Interviewer: The target is the putative catalytic core domain of a MazG NTP pyrophosphohydrolase from a Gammaproteobacteria bacterium: MTFAKEWKTVQAKIHKNAVDRGFWDNERNEGELIALIHSELSEGLEALRKDLDDDKVPEFKGIEAELADAVIRIMDYAEGYNYRVVEAIEAKMAMNKTRERMHGKKF

The starting binder is a nanobody: QVQLVESGGGLVQAGGSLRLSCAASRRTDDILRMAWFRQAPGKEREFVAKINIYTSHATYGDSVKGRFTISRDNAEYLVYLQMDSLKPEDTAVYYCAAEVLDENADNPYIEMYWGQGTQVTVSS

Predicted complex (target, then binder):
Amino acid sequence: MTFAKEWKTVQAKIHKNAVDRGFWDNERNEGELIALIHSELSEGLEALRKDLDDDKVPEFKGIEAELADAVIRIMDYAEGYNYRVVEAIEAKMAMNKTRERMHGKKF
Amino acid sequence: QVQLVESGGGLVQAGGSLRLSCAASRRTDDILRMAWFRQAPGKEREFVAKINIYTSHATYGDSVKGRFTISRDNAEYLVYLQMDSLKPEDTAVYYCAAEVLDENADNPYIEMYWGQGTQVTVSS
Repeated sequence: MTFAKEWKTVQAKIHKNAVDRGFWDNERNEGELIALIHSELSEGLEALRKDLDDDKVPEFKGIEAELADAVIRIMDYAEGYNYRVVEAIEAKMAMNKTRERMHGKKF
Repeated sequence: QVQLVESGGGLVQAGGSLRLSCAASRRTDDILRMAWFRQAPGKEREFVAKINIYTSHATYGDSVKGRFTISRDNAEYLVYLQMDSLKPEDTAVYYCAAEVLDENADNPYIEMYWGQGTQVTVSS
């Protein structure tokens, strides 16, 4: 199974759980969804400032849990709007590999 | 397994309209999206439209955006493709597809199921 196939499977499971919990019962606002992703990253910053462990999964640092929450929100958002995030990740990875070889060599 | 049955294909004049239907049978698994693809003679299969079954959010291929509308009927697990302002370039076999999360497998994964196709011919 390819990376993209595994990512899409996890993404679908995350979205199904969000749907089952009622988060998609009404039309969503994309700006709100973006803001909620930002809020998870802000919680991660706070965890770093205070060196916190996660309250619900204490074997992880707070920053690790909040990064996971941000990724979960990204995957749910992408599935709900049919965005091709994993395909874009793979394309960006290929582009960045080429760019790194040429980085700082303009002129 | 999911079986898909398309209907509504035929011959139509340029500028006209057609409506395709796709019915999904044995919906015992999670259908995530349903979609339409098309294949013209000598060309590769082209994405036309898809709809997220949970949210009803629709996405369209560039060549049909603004002219085609995908929709669903919640009560019947039916998906429609309304094709307006048809052009000769729209001539193709149209296939219904379903993206299904197969939770019955030892290693759950997303699988695509395909219908048999229905011919759409747009005369100039």

Where do they meet?

Designer: Mostly on helices, along target residues K5 to V19 and E79 to Y81, and on loop residues such as M1, W24 and N82. Numbering each chain sequentially, the binder's R33 in CDR1 forms a salt bridge with E79, CDR2 hydrogen-bonds along E79 to N82, and CDR3 rests near the target's N-terminus. All structures and binding outcomes here are computed, not measured. Each mutant is compared with the template, the best design so far.

Interviewer: What's the effect on binding of I to T at position 110?

Designer: Strongly negative, by prediction. The binder's I110 lies against target K8 and T9, and the mutant has no reliable placement. Threonine probably offers too little nonpolar surface there.

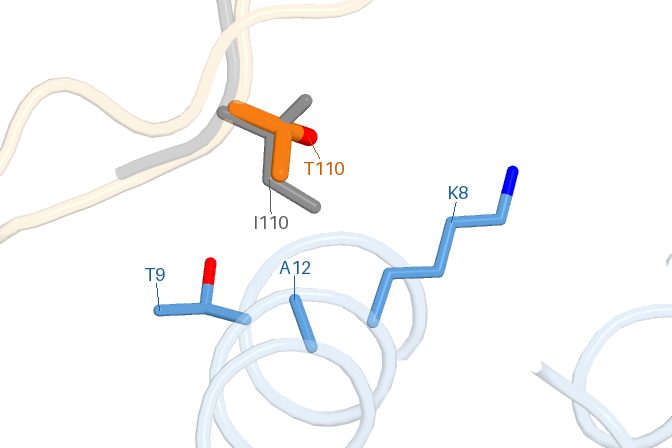
I to T at position 110 beside target K8, T9 and A12, with the old side chain gray, the new one orange and target residues blue. Each close-up shows one of several predicted models, with close polar atoms joined by dashes; the discussion ignores those that don't recur across predictions.

Interviewer: Do H to V at position 57 and Y to T at position 109 improve affinity?

Designer: Yes, predicted affinity improves, and this becomes the template. V57 loses histidine's hydrogen bond to the backbone of target Y81, but still touches that residue and keeps its own backbone bond to N82. T109 retains target M1 and releases K5. These losses don't explain the gain, and neither edit can be credited alone.

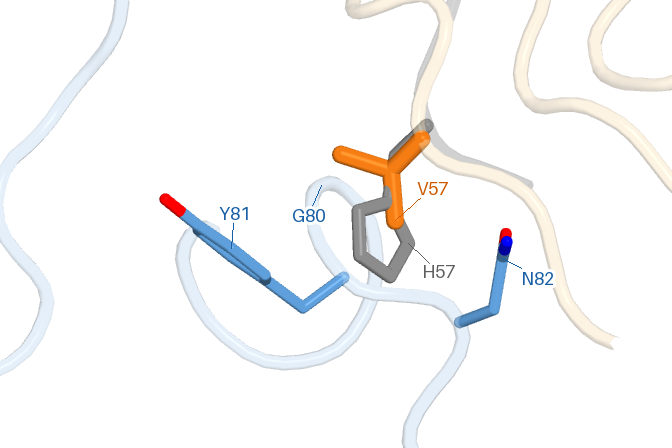
H to V at position 57, with target G80, Y81 and N82.

Interviewer: Briefly: I to L at position 110 and binding?

Designer: No appreciable predicted effect, so the template stays. Leucine keeps target K8 and T9 and adds A12, while binder N52 gains a hydrogen bond to target H15. A similarly sized hydrophobic residue seems to serve equally well.

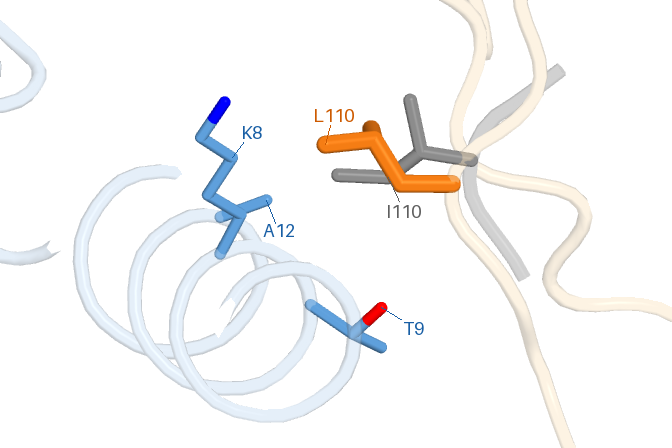
I to L at position 110, with target K8, T9 and A12.

Interviewer: With K to Q at position 50 and T to H at position 59, would the complex be more or less stable?

Designer: Less stable, the model says. In the template both meet target N82, K50 by packing and T59 by a hydrogen bond. The mutant's position is uncertain, and either edit could disturb that arrangement.

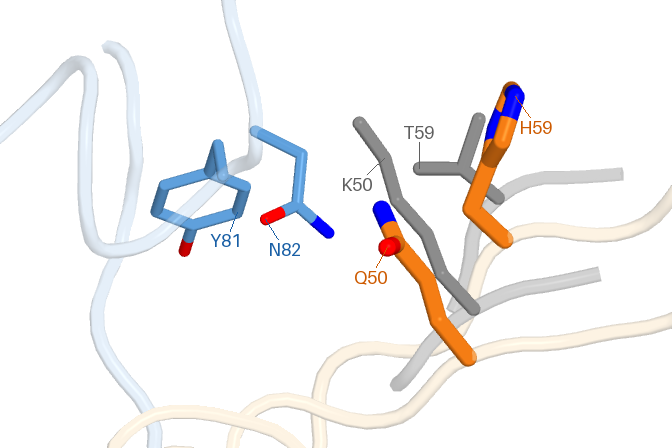
K to Q at position 50 and T to H at position 59, with target Y81 and N82.

Interviewer: What's the effect of D to Y at position 29 with N to Y at position 52?

Designer: Predicted to be very negative, with no trustworthy docking. D29 only grazes target K16, whereas N52 hydrogen-bonds to the backbone of target E79. I suspect the ring fits poorly at 52, though the pair can't establish that.

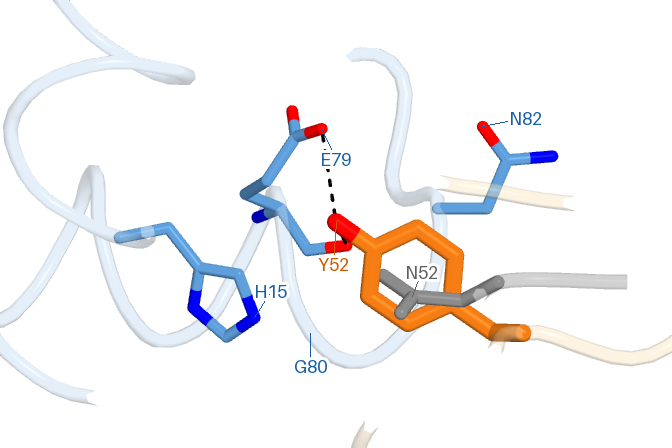
N to Y at position 52, with target H15, E79, G80 and N82.

Interviewer: Does affinity improve with N to Y at position 52 and Y to E at position 54?

Designer: No, computed affinity drops sharply, and the binder's placement is unresolved. Besides replacing the hydrogen-bonding asparagine, this swaps a ring lying on target H15 and V19 for a charge, which suits valine poorly. Either could be responsible.

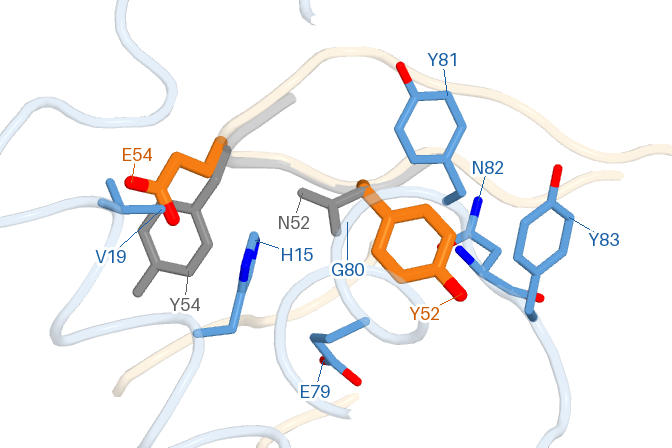
N to Y at position 52 and Y to E at position 54, laid onto the earlier design's pose, with target H15, V19, E79, G80, Y81, N82 and Y83.

Interviewer: Briefly: L to Y at position 32?

Designer: It badly impairs predicted binding. L32 sits against the small target residue A12, and the mutant yields no dependable complex. Perhaps this template cannot accommodate the larger ring.

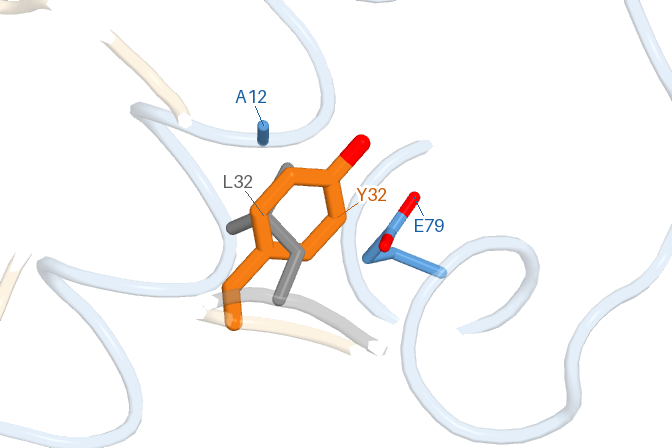
L to Y at position 32, with target A12 and E79.

Interviewer: More or less stable with V to S at position 57 and E to Y at position 103?

Designer: Much less stable in the prediction, with no settled arrangement. Serine offers target Y81 less nonpolar surface than valine, and tyrosine cannot keep E103's salt bridge to target K16. Their shares can't be separated.

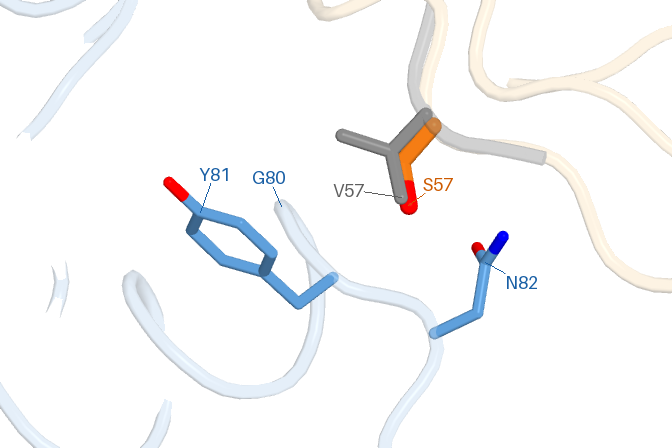
V to S at position 57, with target G80, Y81 and N82.

Interviewer: What's the effect of D to N at position 30 with I to L at position 110?

Designer: Neutral, as modelled, so neither is kept. N30 settles against target K16, which D30 only brushes, while E103 loses its bridge to that lysine. L110 holds just K8. Binder R33 gains a hydrogen bond to the E79 backbone, and N52 one to H15. Gains and losses may cancel.

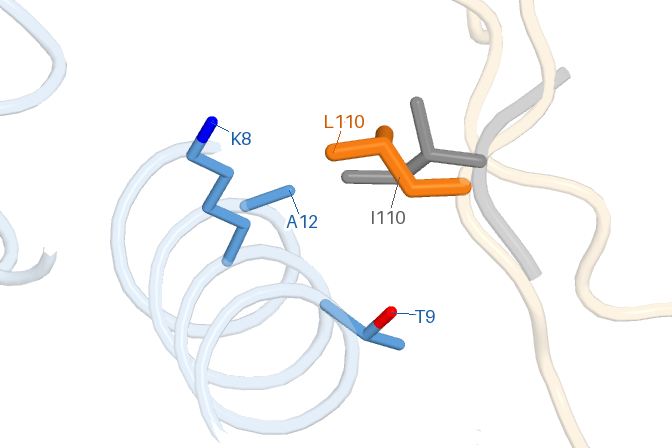
I to L at position 110, with target K8, T9 and A12.

Interviewer: Do N to H at position 52 and I to E at position 110 improve affinity?

Designer: No, predicted affinity falls steeply, leaving no credible pose. A ring replaces the amide that bonds to target E79, and a charge replaces the hydrocarbon against K8 and T9. Either might disrupt the fit.

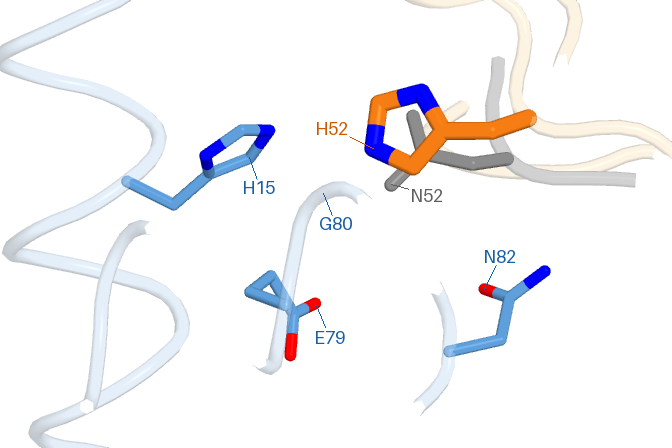
N to H at position 52, with target H15, E79, G80 and N82.

Interviewer: Briefly: I to E at position 110 alone?

Designer: It severely impairs modelled binding, again without a clear placement, so the previous drop needn't involve histidine. Glutamate might seem a partner for target K8, but the results with threonine and leucine also suggest hydrophobic contact matters here, plausibly with the lysine's hydrocarbon stem.

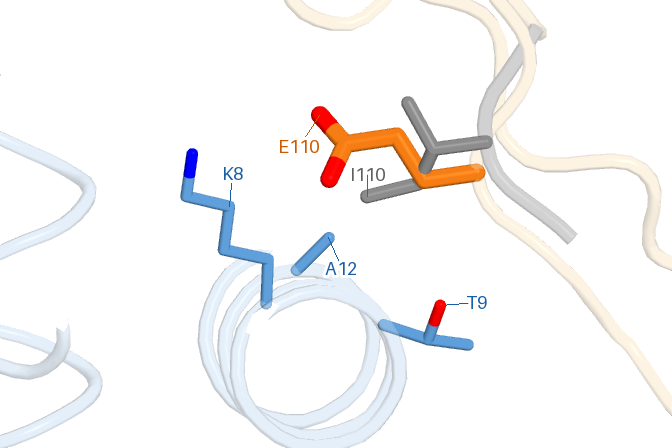
I to E at position 110, with target K8, T9 and A12.

Interviewer: More or less stable with R to F at position 33 and L to T at position 101?

Designer: Far less stable, by prediction, and the docking is unreliable. Phenylalanine cannot form R33's salt bridge with target E79. L101 only skims target T9, A12 and K13, so the arginine is the likelier loss, though it isn't isolated.

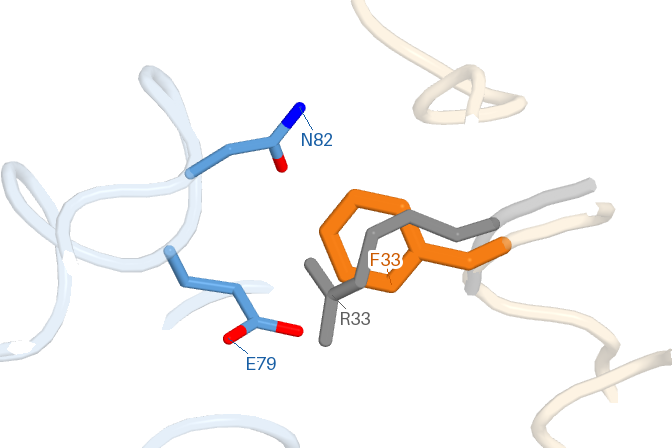
R to F at position 33, with target E79 and N82.

Interviewer: What's the effect of N to Q at position 52 with E to D at position 111?

Designer: Positive in the model, giving a new template. N52 bonds to the backbone of target E79, while Q52 hydrogen-bonds to E79 and also nestles against G80 and N82. D111 lightly touches target K5, where E111 has no lasting contact. The longer, flexible amide may fill the space better, but either edit could contribute.

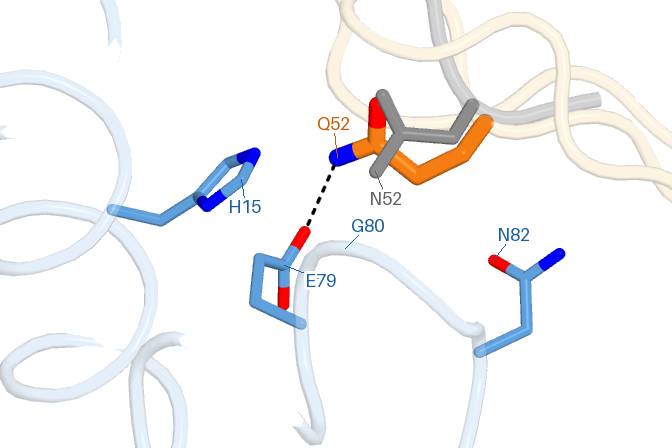
N to Q at position 52, with target H15, E79, G80 and N82.

Interviewer: Does T to N at position 55 improve affinity?

Designer: No, expected affinity drops greatly, and the mutant can't be placed with confidence. T55 fits against target W24 and G80 and hydrogen-bonds to the G80 backbone. Asparagine probably can't reproduce that compact pairing of methyl and hydroxyl.

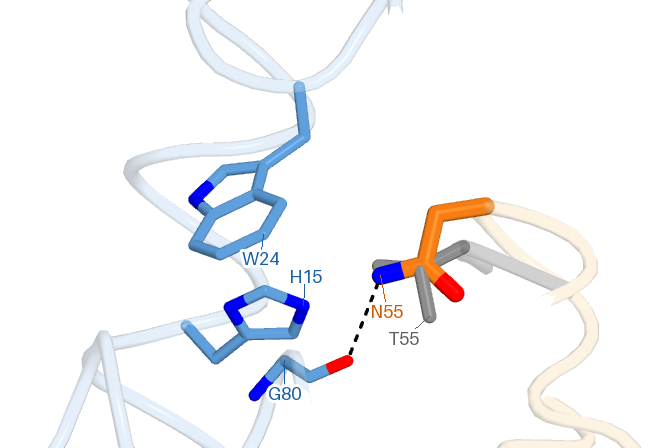
T to N at position 55, with target H15, W24 and G80.

Interviewer: Briefly: L to E at position 32 with R to Y at position 33?

Designer: They heavily impair predicted binding, and no convincing complex emerges. R33's salt bridge to target E79 and hydrogen bond to N82 are at stake, and an acid replaces the leucine on A12. Removing a positive charge and adding a negative one near E79 could both hurt.

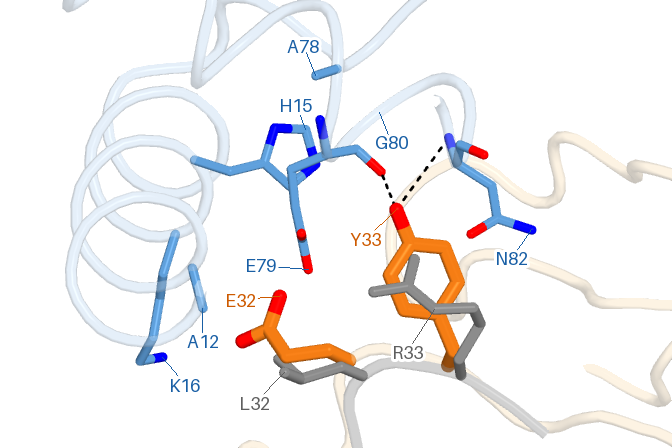
L to E at position 32 and R to Y at position 33, with target A12, H15, K16, A78, E79, G80 and N82.

Interviewer: With L to Y at position 32 on the current template, is the complex more or less stable?

Designer: More stable, as predicted, and the edit is kept. Y32 retains leucine's contact with target A12 and reaches E79. Binder L101 now rests on A12 and K13, and I110 adds K5. The earlier template, where this edit fares so poorly, differs only at 52 and 111, so one or both of those edits apparently let the ring fit.

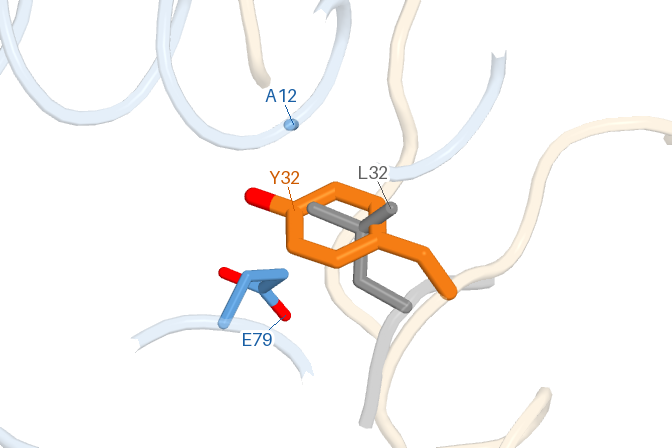
L to Y at position 32, with target A12 and E79.

Interviewer: Which design is best overall?

Designer: That mutant, carrying Y32, Q52, V57, T109 and D111: QVQLVESGGGLVQAGGSLRLSCAASRRTDDIYRMAWFRQAPGKEREFVAKIQIYTSVATYGDSVKGRFTISRDNAEYLVYLQMDSLKPEDTAVYYCAAEVLDENADNPTIDMYWGQGTQVTVSS

Its predicted binding is far better than the start's, though the modelled interface is only moderately certain.

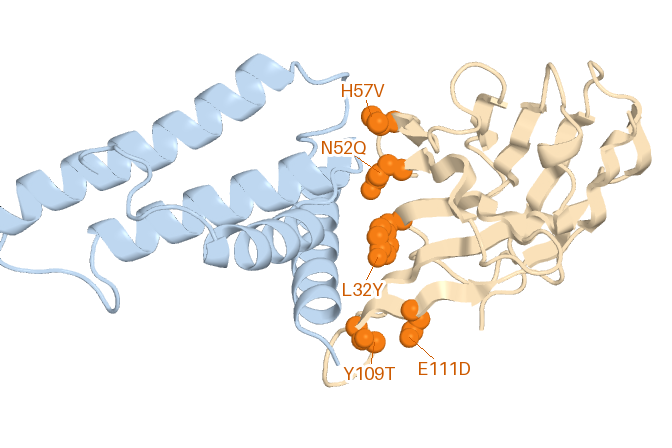
The whole final complex, with the target pale blue, the binder pale orange and side chains that differ from the start as orange spheres.

Interviewer: What does this target want from a binder?

Designer: The predictions favor a close polar fit around target E79 to N82, flanked by nonpolar contacts. Single edits give the clearest evidence: isoleucine or leucine at binder position 110 against K8 and T9, threonine at 55 against W24 and G80, and tyrosine at 32 over A12, though only in the design with Q52 and D111.

Paired edits suggest arginine at 33 for E79, a flexible amide at 52, valine at 57 against Y81, and K50 and T59 around N82. More tentatively, they support keeping Y54 on V19 and E103 opposite K16.

The predictions disfavor threonine or glutamate at 110 and asparagine at 55. Aromatic rings at 33 or 52 also look risky, although they appear only alongside other edits.